Mutating a minibinder against a bacterial MarR family regulator

The target, a MarR family transcriptional regulator: MTDKASATAATTARAGDGQARPKAPFAATLAEMDGRCNCTASRRATRYLTAAYDKALTPVGLRTTQFNILHRLALGGRTTITALSQRIAMDRTTLATNLKPLERDGLLVVRSSDTDRRARAVEITEAGLERLEAAVPLWKAAQDQFESTFGASEAAELRAALRAVLETGFDPWAE

The starting minibinder, 73 residues long: QPNYESEELRRYEIREHLRDVRELGLSEKEALEIIEWLIEDSKGDPKVNRFYKKMYEELQELIKNGLVDEFIQ

Predicted structure:
Amino acid sequence: MTDKASATAATTARAGDGQARPKAPFAATLAEMDGRCNCTASRRATRYLTAAYDKALTPVGLRTTQFNILHRLALGGRTTITALSQRIAMDRTTLATNLKPLERDGLLVVRSSDTDRRARAVEITEAGLERLEAAVPLWKAAQDQFESTFGASEAAELRAALRAVLETGFDPWAE
Amino acid sequence: QPNYESEELRRYEIREHLRDVRELGLSEKEALEIIEWLIEDSKGDPKVNRFYKKMYEELQELIKNGLVDEFIQ
């Protein structure tokens, strides 16, 4: 069976081939914009690091987000979904969704309280602490590998800049 | 302070929730249970509580009508 689909590919980069192309001054504007989008740059960096850290944590069966949740619970103890979401800067819905697999696996519990409390409490279990402990050396290796290549000072500056982004008040969902 | 009266925000949150549910391999039943947690967690704040109740109702309708895949796109 012969493939006849190749005829149109030969001239896609050339004028007159039916390809839409921007004209000056719009073309110059597009060139000046290249590489300057803060949203795109941050998203690409986040996806890259998330994939790398998720891979590093594979042996203990945790994603990076889950590791962070367990870490925060271990440090701060029993808390509510609302308080935890504020502490880790994650919206409540995303947090609750990520808590579900951890609860299913017995790494944390969501208690309705035997005192008839209105808010549910989230608490790490002994199994969760053990999983977190097993994860720590894998996380440290990922940290060390990244910083040995990127630079420890540069990594600290990156974290500071990212914290500053969260403080800009640039939130389209706020009133 | 998110605008918890915004229908646009509610639909955005439903979409993101469903994408997370899919990525984490959770069921549609679990997707609803998670919103139930948020309804209970928000009983002390009437605006937030109402937001999650409406979110639950809309998600339940999407599931009932087989529209989840279309809605996520």

The site centers on the target's helical stretch from Arg92 to Arg104, together with Ile81, Thr82, Val110 and the tail from Trp173 to Glu175. The binder lays its first two helices across this surface, and its N-terminal end meets the tail. All structures here are predicted, and every effect on binding is a computed judgment of the modelled interface, not a measurement.

What does L26A do in the loop after the binder's first helix? The variant ranks lower than the start and is dropped. Leu26 rests against target Lys100 and Pro101, and with alanine the binder cannot be placed reliably. A methyl group is probably too short to cover that surface.

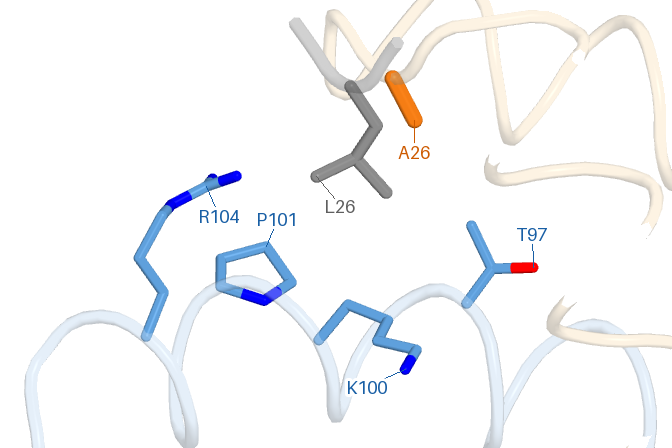
L26A is shown with the old side chain in gray, the new one in orange, and target Thr97, Lys100, Pro101 and Arg104 in blue. These views use one predicted model apiece and draw its polar contacts as dashes; the text goes by what most predictions agree on, which may be fewer bonds.

How do E30W in helix 2 and M55F in helix 3 fare together? The pair ranks higher and becomes the running best. Trp30 lies against target Lys100 and Arg104, giving up glutamate's salt bridge to the latter. Met55 grazes target Thr93, whereas Phe55 has no stable contact. Elsewhere, binder Tyr52 gains a hydrogen bond to Thr93 and Leu38 reaches target Ile81, while some tail contacts disappear. This variant alone cannot assign the credit.

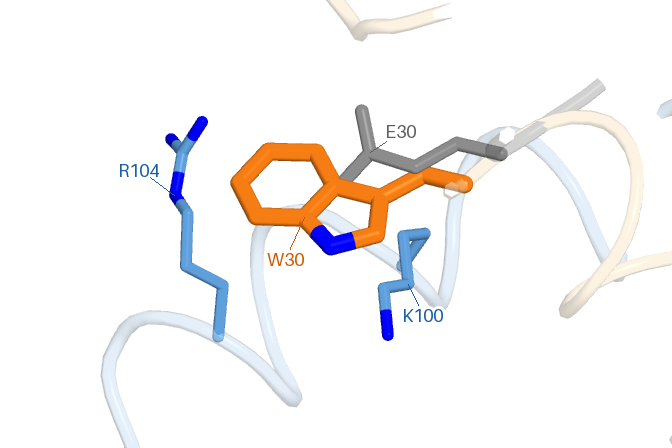
E30W is shown beside target Lys100 and Arg104.

What follows from the reversal W30E? It is favored by the calculation and carried forward. Glu30 restores the salt bridge to target Arg104, suggesting that an acid suits this basic patch better than a ring, and binder Asn3 rejoins the tail. The running best now differs from the start only by M55F, which therefore appears helpful, perhaps by adjusting the binder's internal packing.

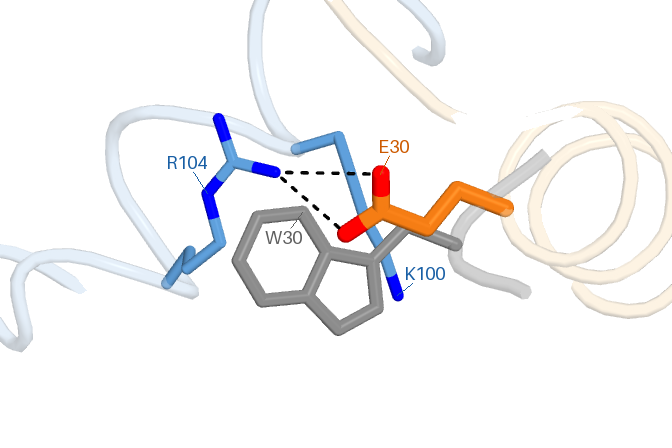
W30E is shown beside target Lys100 and Arg104.

How does K47N in helix 3 compare? It ranks lower. Lys47 only brushes target Glu175, and asparagine has no lasting contact. Lost charge attraction may contribute, but other contacts also shift: binder Glu13 loses a hydrogen bond to target Thr93, while Leu24 reaches target Arg63.

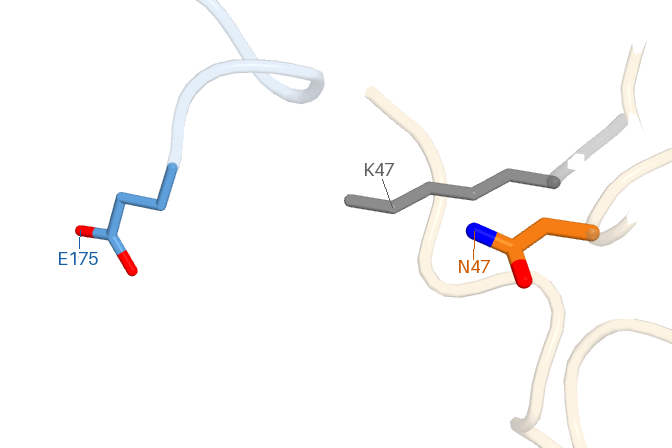
K47N is shown with target Glu175.

What happens with Y52Q, also in helix 3? This mutation is predicted to be severely damaging. Tyr52 leans on target Arg92 and hydrogen-bonds to Thr93, while the glutamine variant yields no dependable complex. Glutamine can form hydrogen bonds too, but lacks the broad, rigid ring that may support packing here.

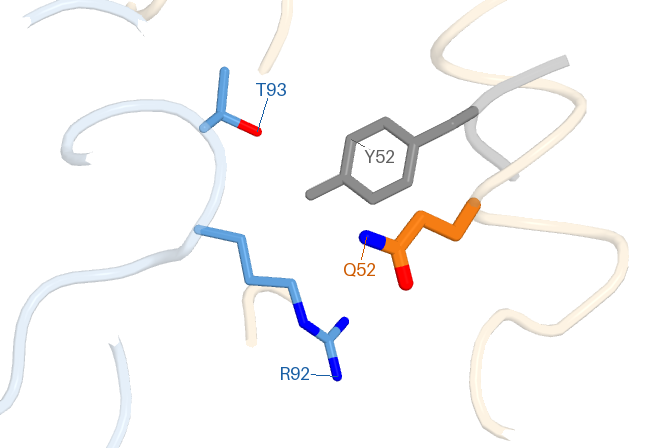
Y52Q, laid onto the earlier design's pose, is shown with target Arg92 and Thr93.

What comes of pairing L38Y and D41E in helix 2? The variant ranks far lower, and its placement is uncertain. Leu38 fits among target Ile81, Arg92, Thr93 and Ala96, while Asp41 hydrogen-bonds to the backbone of target Ile81 and Thr82. Tyrosine could crowd the first site and glutamate could overshoot the second, but their effects cannot be separated.

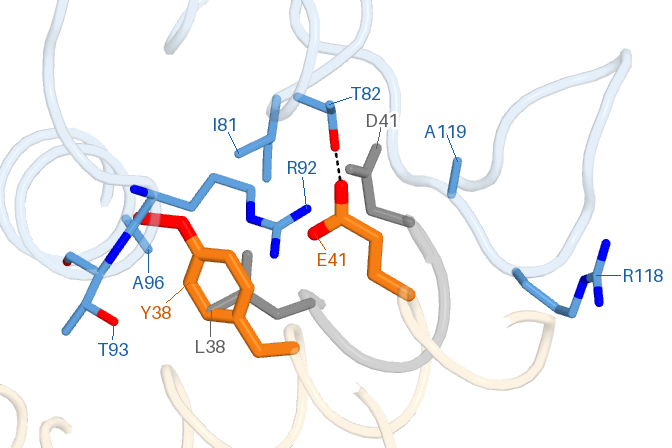
L38Y and D41E are shown with target residues including Ile81, Thr82, Arg92, Thr93 and Ala96.

Where does F71M in helix 4 rank? It comes out about level, and the running best keeps Phe71. Neither side chain holds a contact with the target, which may explain the tolerance, although binder Trp37 newly touches target Leu99.

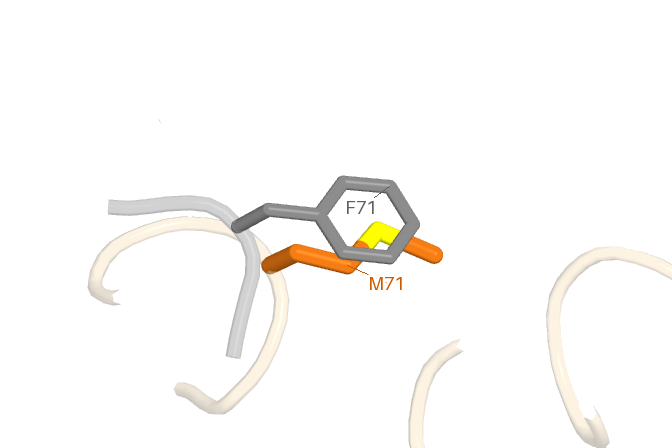
F71M is shown with no target residue close enough to draw.

What is the effect of L24T in helix 1? It is strongly disfavored by the calculation. Leu24 covers target Thr97 and Asn98, and with threonine no convincing bound arrangement emerges. The shorter, more polar side chain probably loses that packing, and its branching near the backbone suits a helix less well.

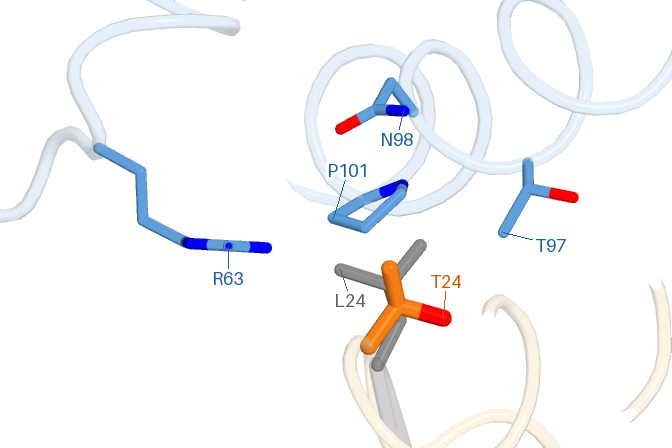
L24T is shown with target Arg63, Thr97, Asn98 and Pro101.

How does the loop mutation L26K fare? It ranks far lower. Leucine's contact with target Lys100 gives way to an unreliable model of the complex. Lysine would bring positive charge toward an already basic patch. Together with L26A, this suggests that the position needs nonpolar bulk.

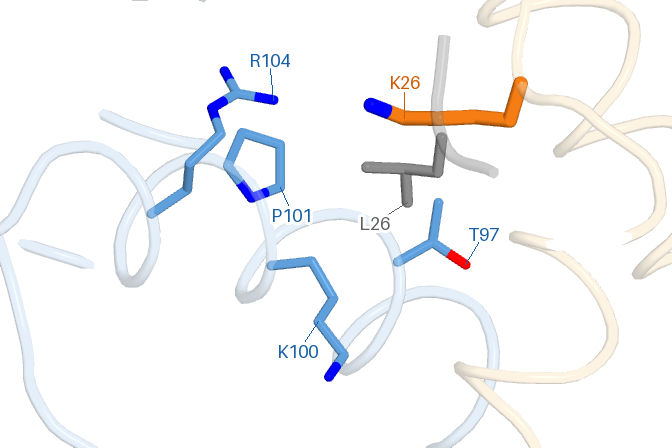
L26K is shown with target Thr97, Lys100, Pro101 and Arg104.

What does P2Y do near the binder's N-terminus? It is predicted to be damaging. Pro2 skims target Trp173, Ala174 and Glu175, while tyrosine only skims Trp173. Binder Asn3 and Glu8 also lose their tail contacts, so the ring seems to offer little in return.

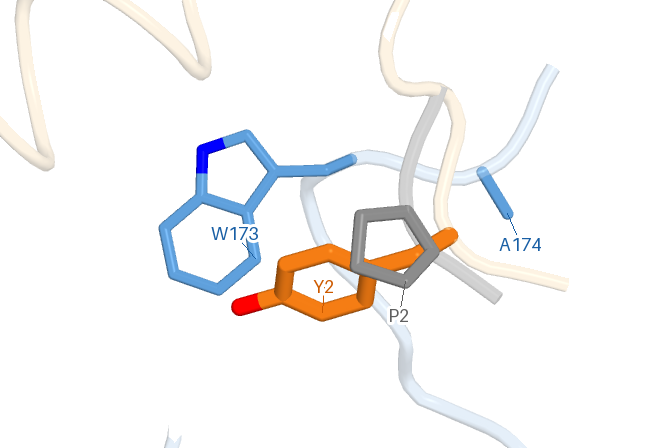
P2Y is shown beside target Trp173 and Ala174.

What happens with I34D in helix 2? The calculation strongly disfavors it. Ile34 nestles against target Ala96, Thr97 and Lys100, whereas the aspartate variant cannot be positioned with confidence. Lost nonpolar packing and the cost of burying a charge likely outweigh any attraction to Lys100.

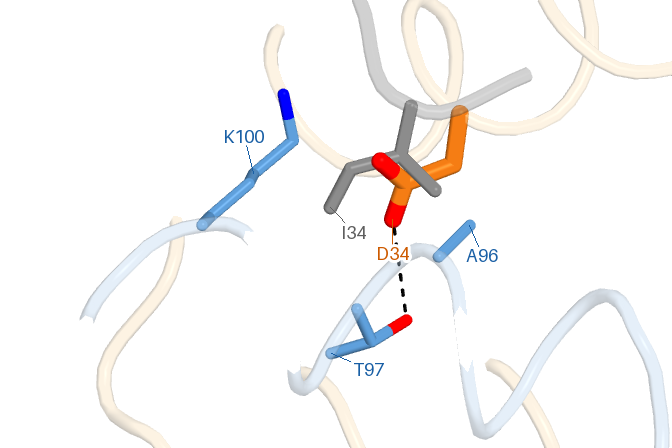
I34D is shown with target Ala96, Thr97 and Lys100.

How does K43R, in the loop after helix 2, compare? It is predicted to be advantageous and joins the running best. Lys43 has no stable partner, while arginine just reaches target Arg118. That faint contact between like charges hardly explains the gain. Indirect shifts may matter more: binder Leu26 gains target Pro101, Trp37 gains target Leu99, and Gln1 replaces Asn3 in bonding to the backbone of target Trp173.

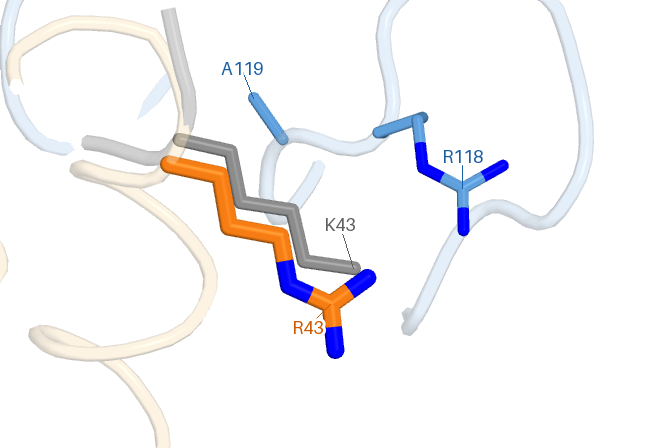
K43R is shown beside target Arg118 and Ala119.

Where does D41Y in helix 2 rank? It falls far below the running best, with no trustworthy placement. Asp41 touches target Ile81 and hydrogen-bonds to its backbone and to both the backbone and side chain of Thr82. A bulky ring is unlikely to reproduce the geometry of that compact carboxylate.

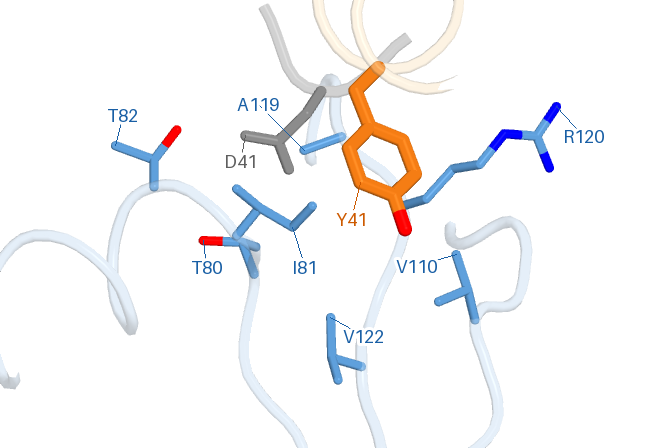
D41Y is shown with target residues including Thr80, Ile81, Thr82, Val110 and Arg120.

What is the effect of Y52F in helix 3? It is predicted to be tolerated, ranking about the same, and Tyr52 stays. The hydrogen bond to target Thr93 goes, and phenylalanine rests on target Arg92. Set beside Y52Q, this implies that the ring matters more than the hydroxyl.

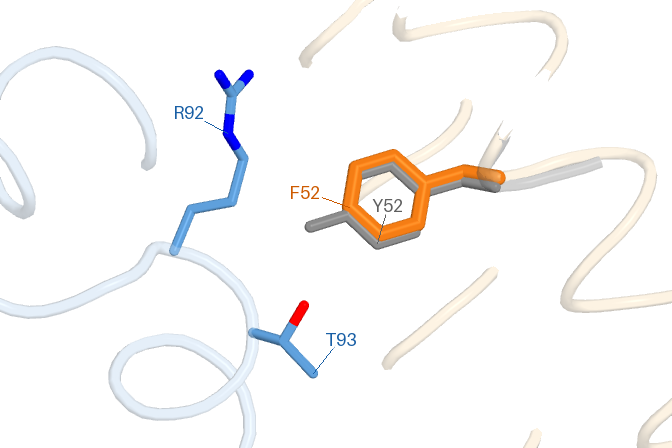
Y52F is shown with target Arg92 and Thr93.

What does I34L do in helix 2? The variant ranks far lower. Leucine keeps target Ala96 and Thr97 but loses Lys100, which also loses its salt bridge with binder Glu33, and binder Leu26 leaves target Pro101. Since both aspartate and an isomer of isoleucine fare badly, shape seems to matter as well as nonpolar character.

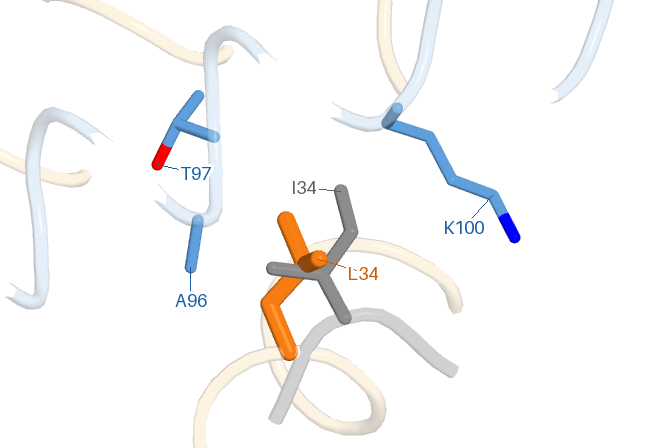
I34L is shown with target Ala96, Thr97 and Lys100.

How do P2K near the N-terminus and H17F in helix 1 fare together? They are favored by the calculation, and both are kept. Where Pro2 has no persistent contact, Lys2 forms a salt bridge with target Asp91. His17 touches target Thr93 and hydrogen-bonds to Thr97, while Phe17 packs against both, plausibly using their methyl groups. Binder Val48 loses target Arg92. Either mutation, or both, could account for the gain.

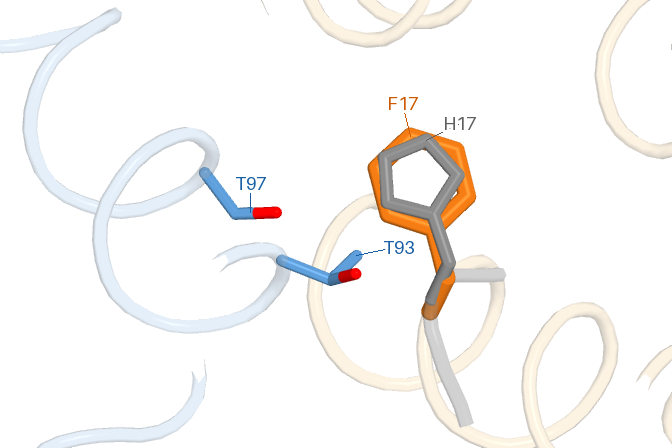
H17F is shown beside target Thr93 and Thr97.

The best design overall carries P2K, H17F, K43R and M55F. It ranks far higher than the start, and its interface is predicted with confidence.

Its sequence: QKNYESEELRRYEIREFLRDVRELGLSEKEALEIIEWLIEDSRGDPKVNRFYKKFYEELQELIKNGLVDEFIQ

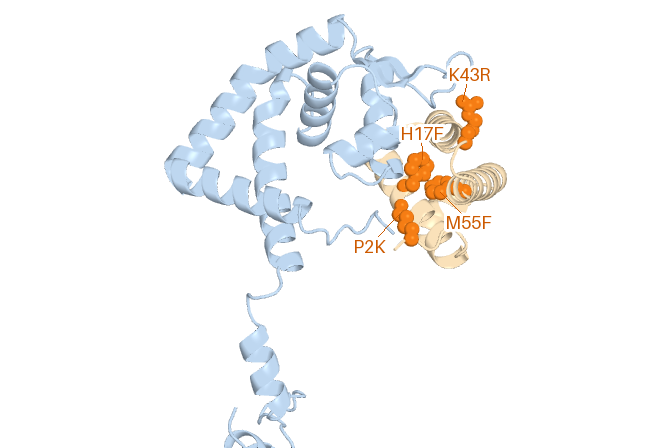
The final complex is shown with the target in pale blue, the binder in pale orange, and side chains that differ from the start as orange spheres.

Against this target, the predictions favor a closely fitted nonpolar center on the binder: leucine at 24 and 26 and specifically isoleucine at 34, covering target Ala96, Thr97, Asn98, Lys100 and Pro101. Binder Trp37 and Leu38 extend that surface, although neither is mutated alone. The predictions also favor a compact Asp41 against target Ile81 and Thr82, and an aromatic ring at binder position 52.

Around this center, the favored design pairs opposite charges: binder Glu23, Glu30, Glu33 and Glu40 meet target Arg63, Arg104, Lys100 and Arg120, respectively, though only position 30 is tested. Binder Phe55 and Arg43 seem to help indirectly, and Lys2 and Phe17 are supported only as a pair. The calculations argue against small, polar or charged replacements in the nonpolar center, leucine at 34, a bulky ring at 41, enlarging 38 and 41 together, and removing the ring at 52.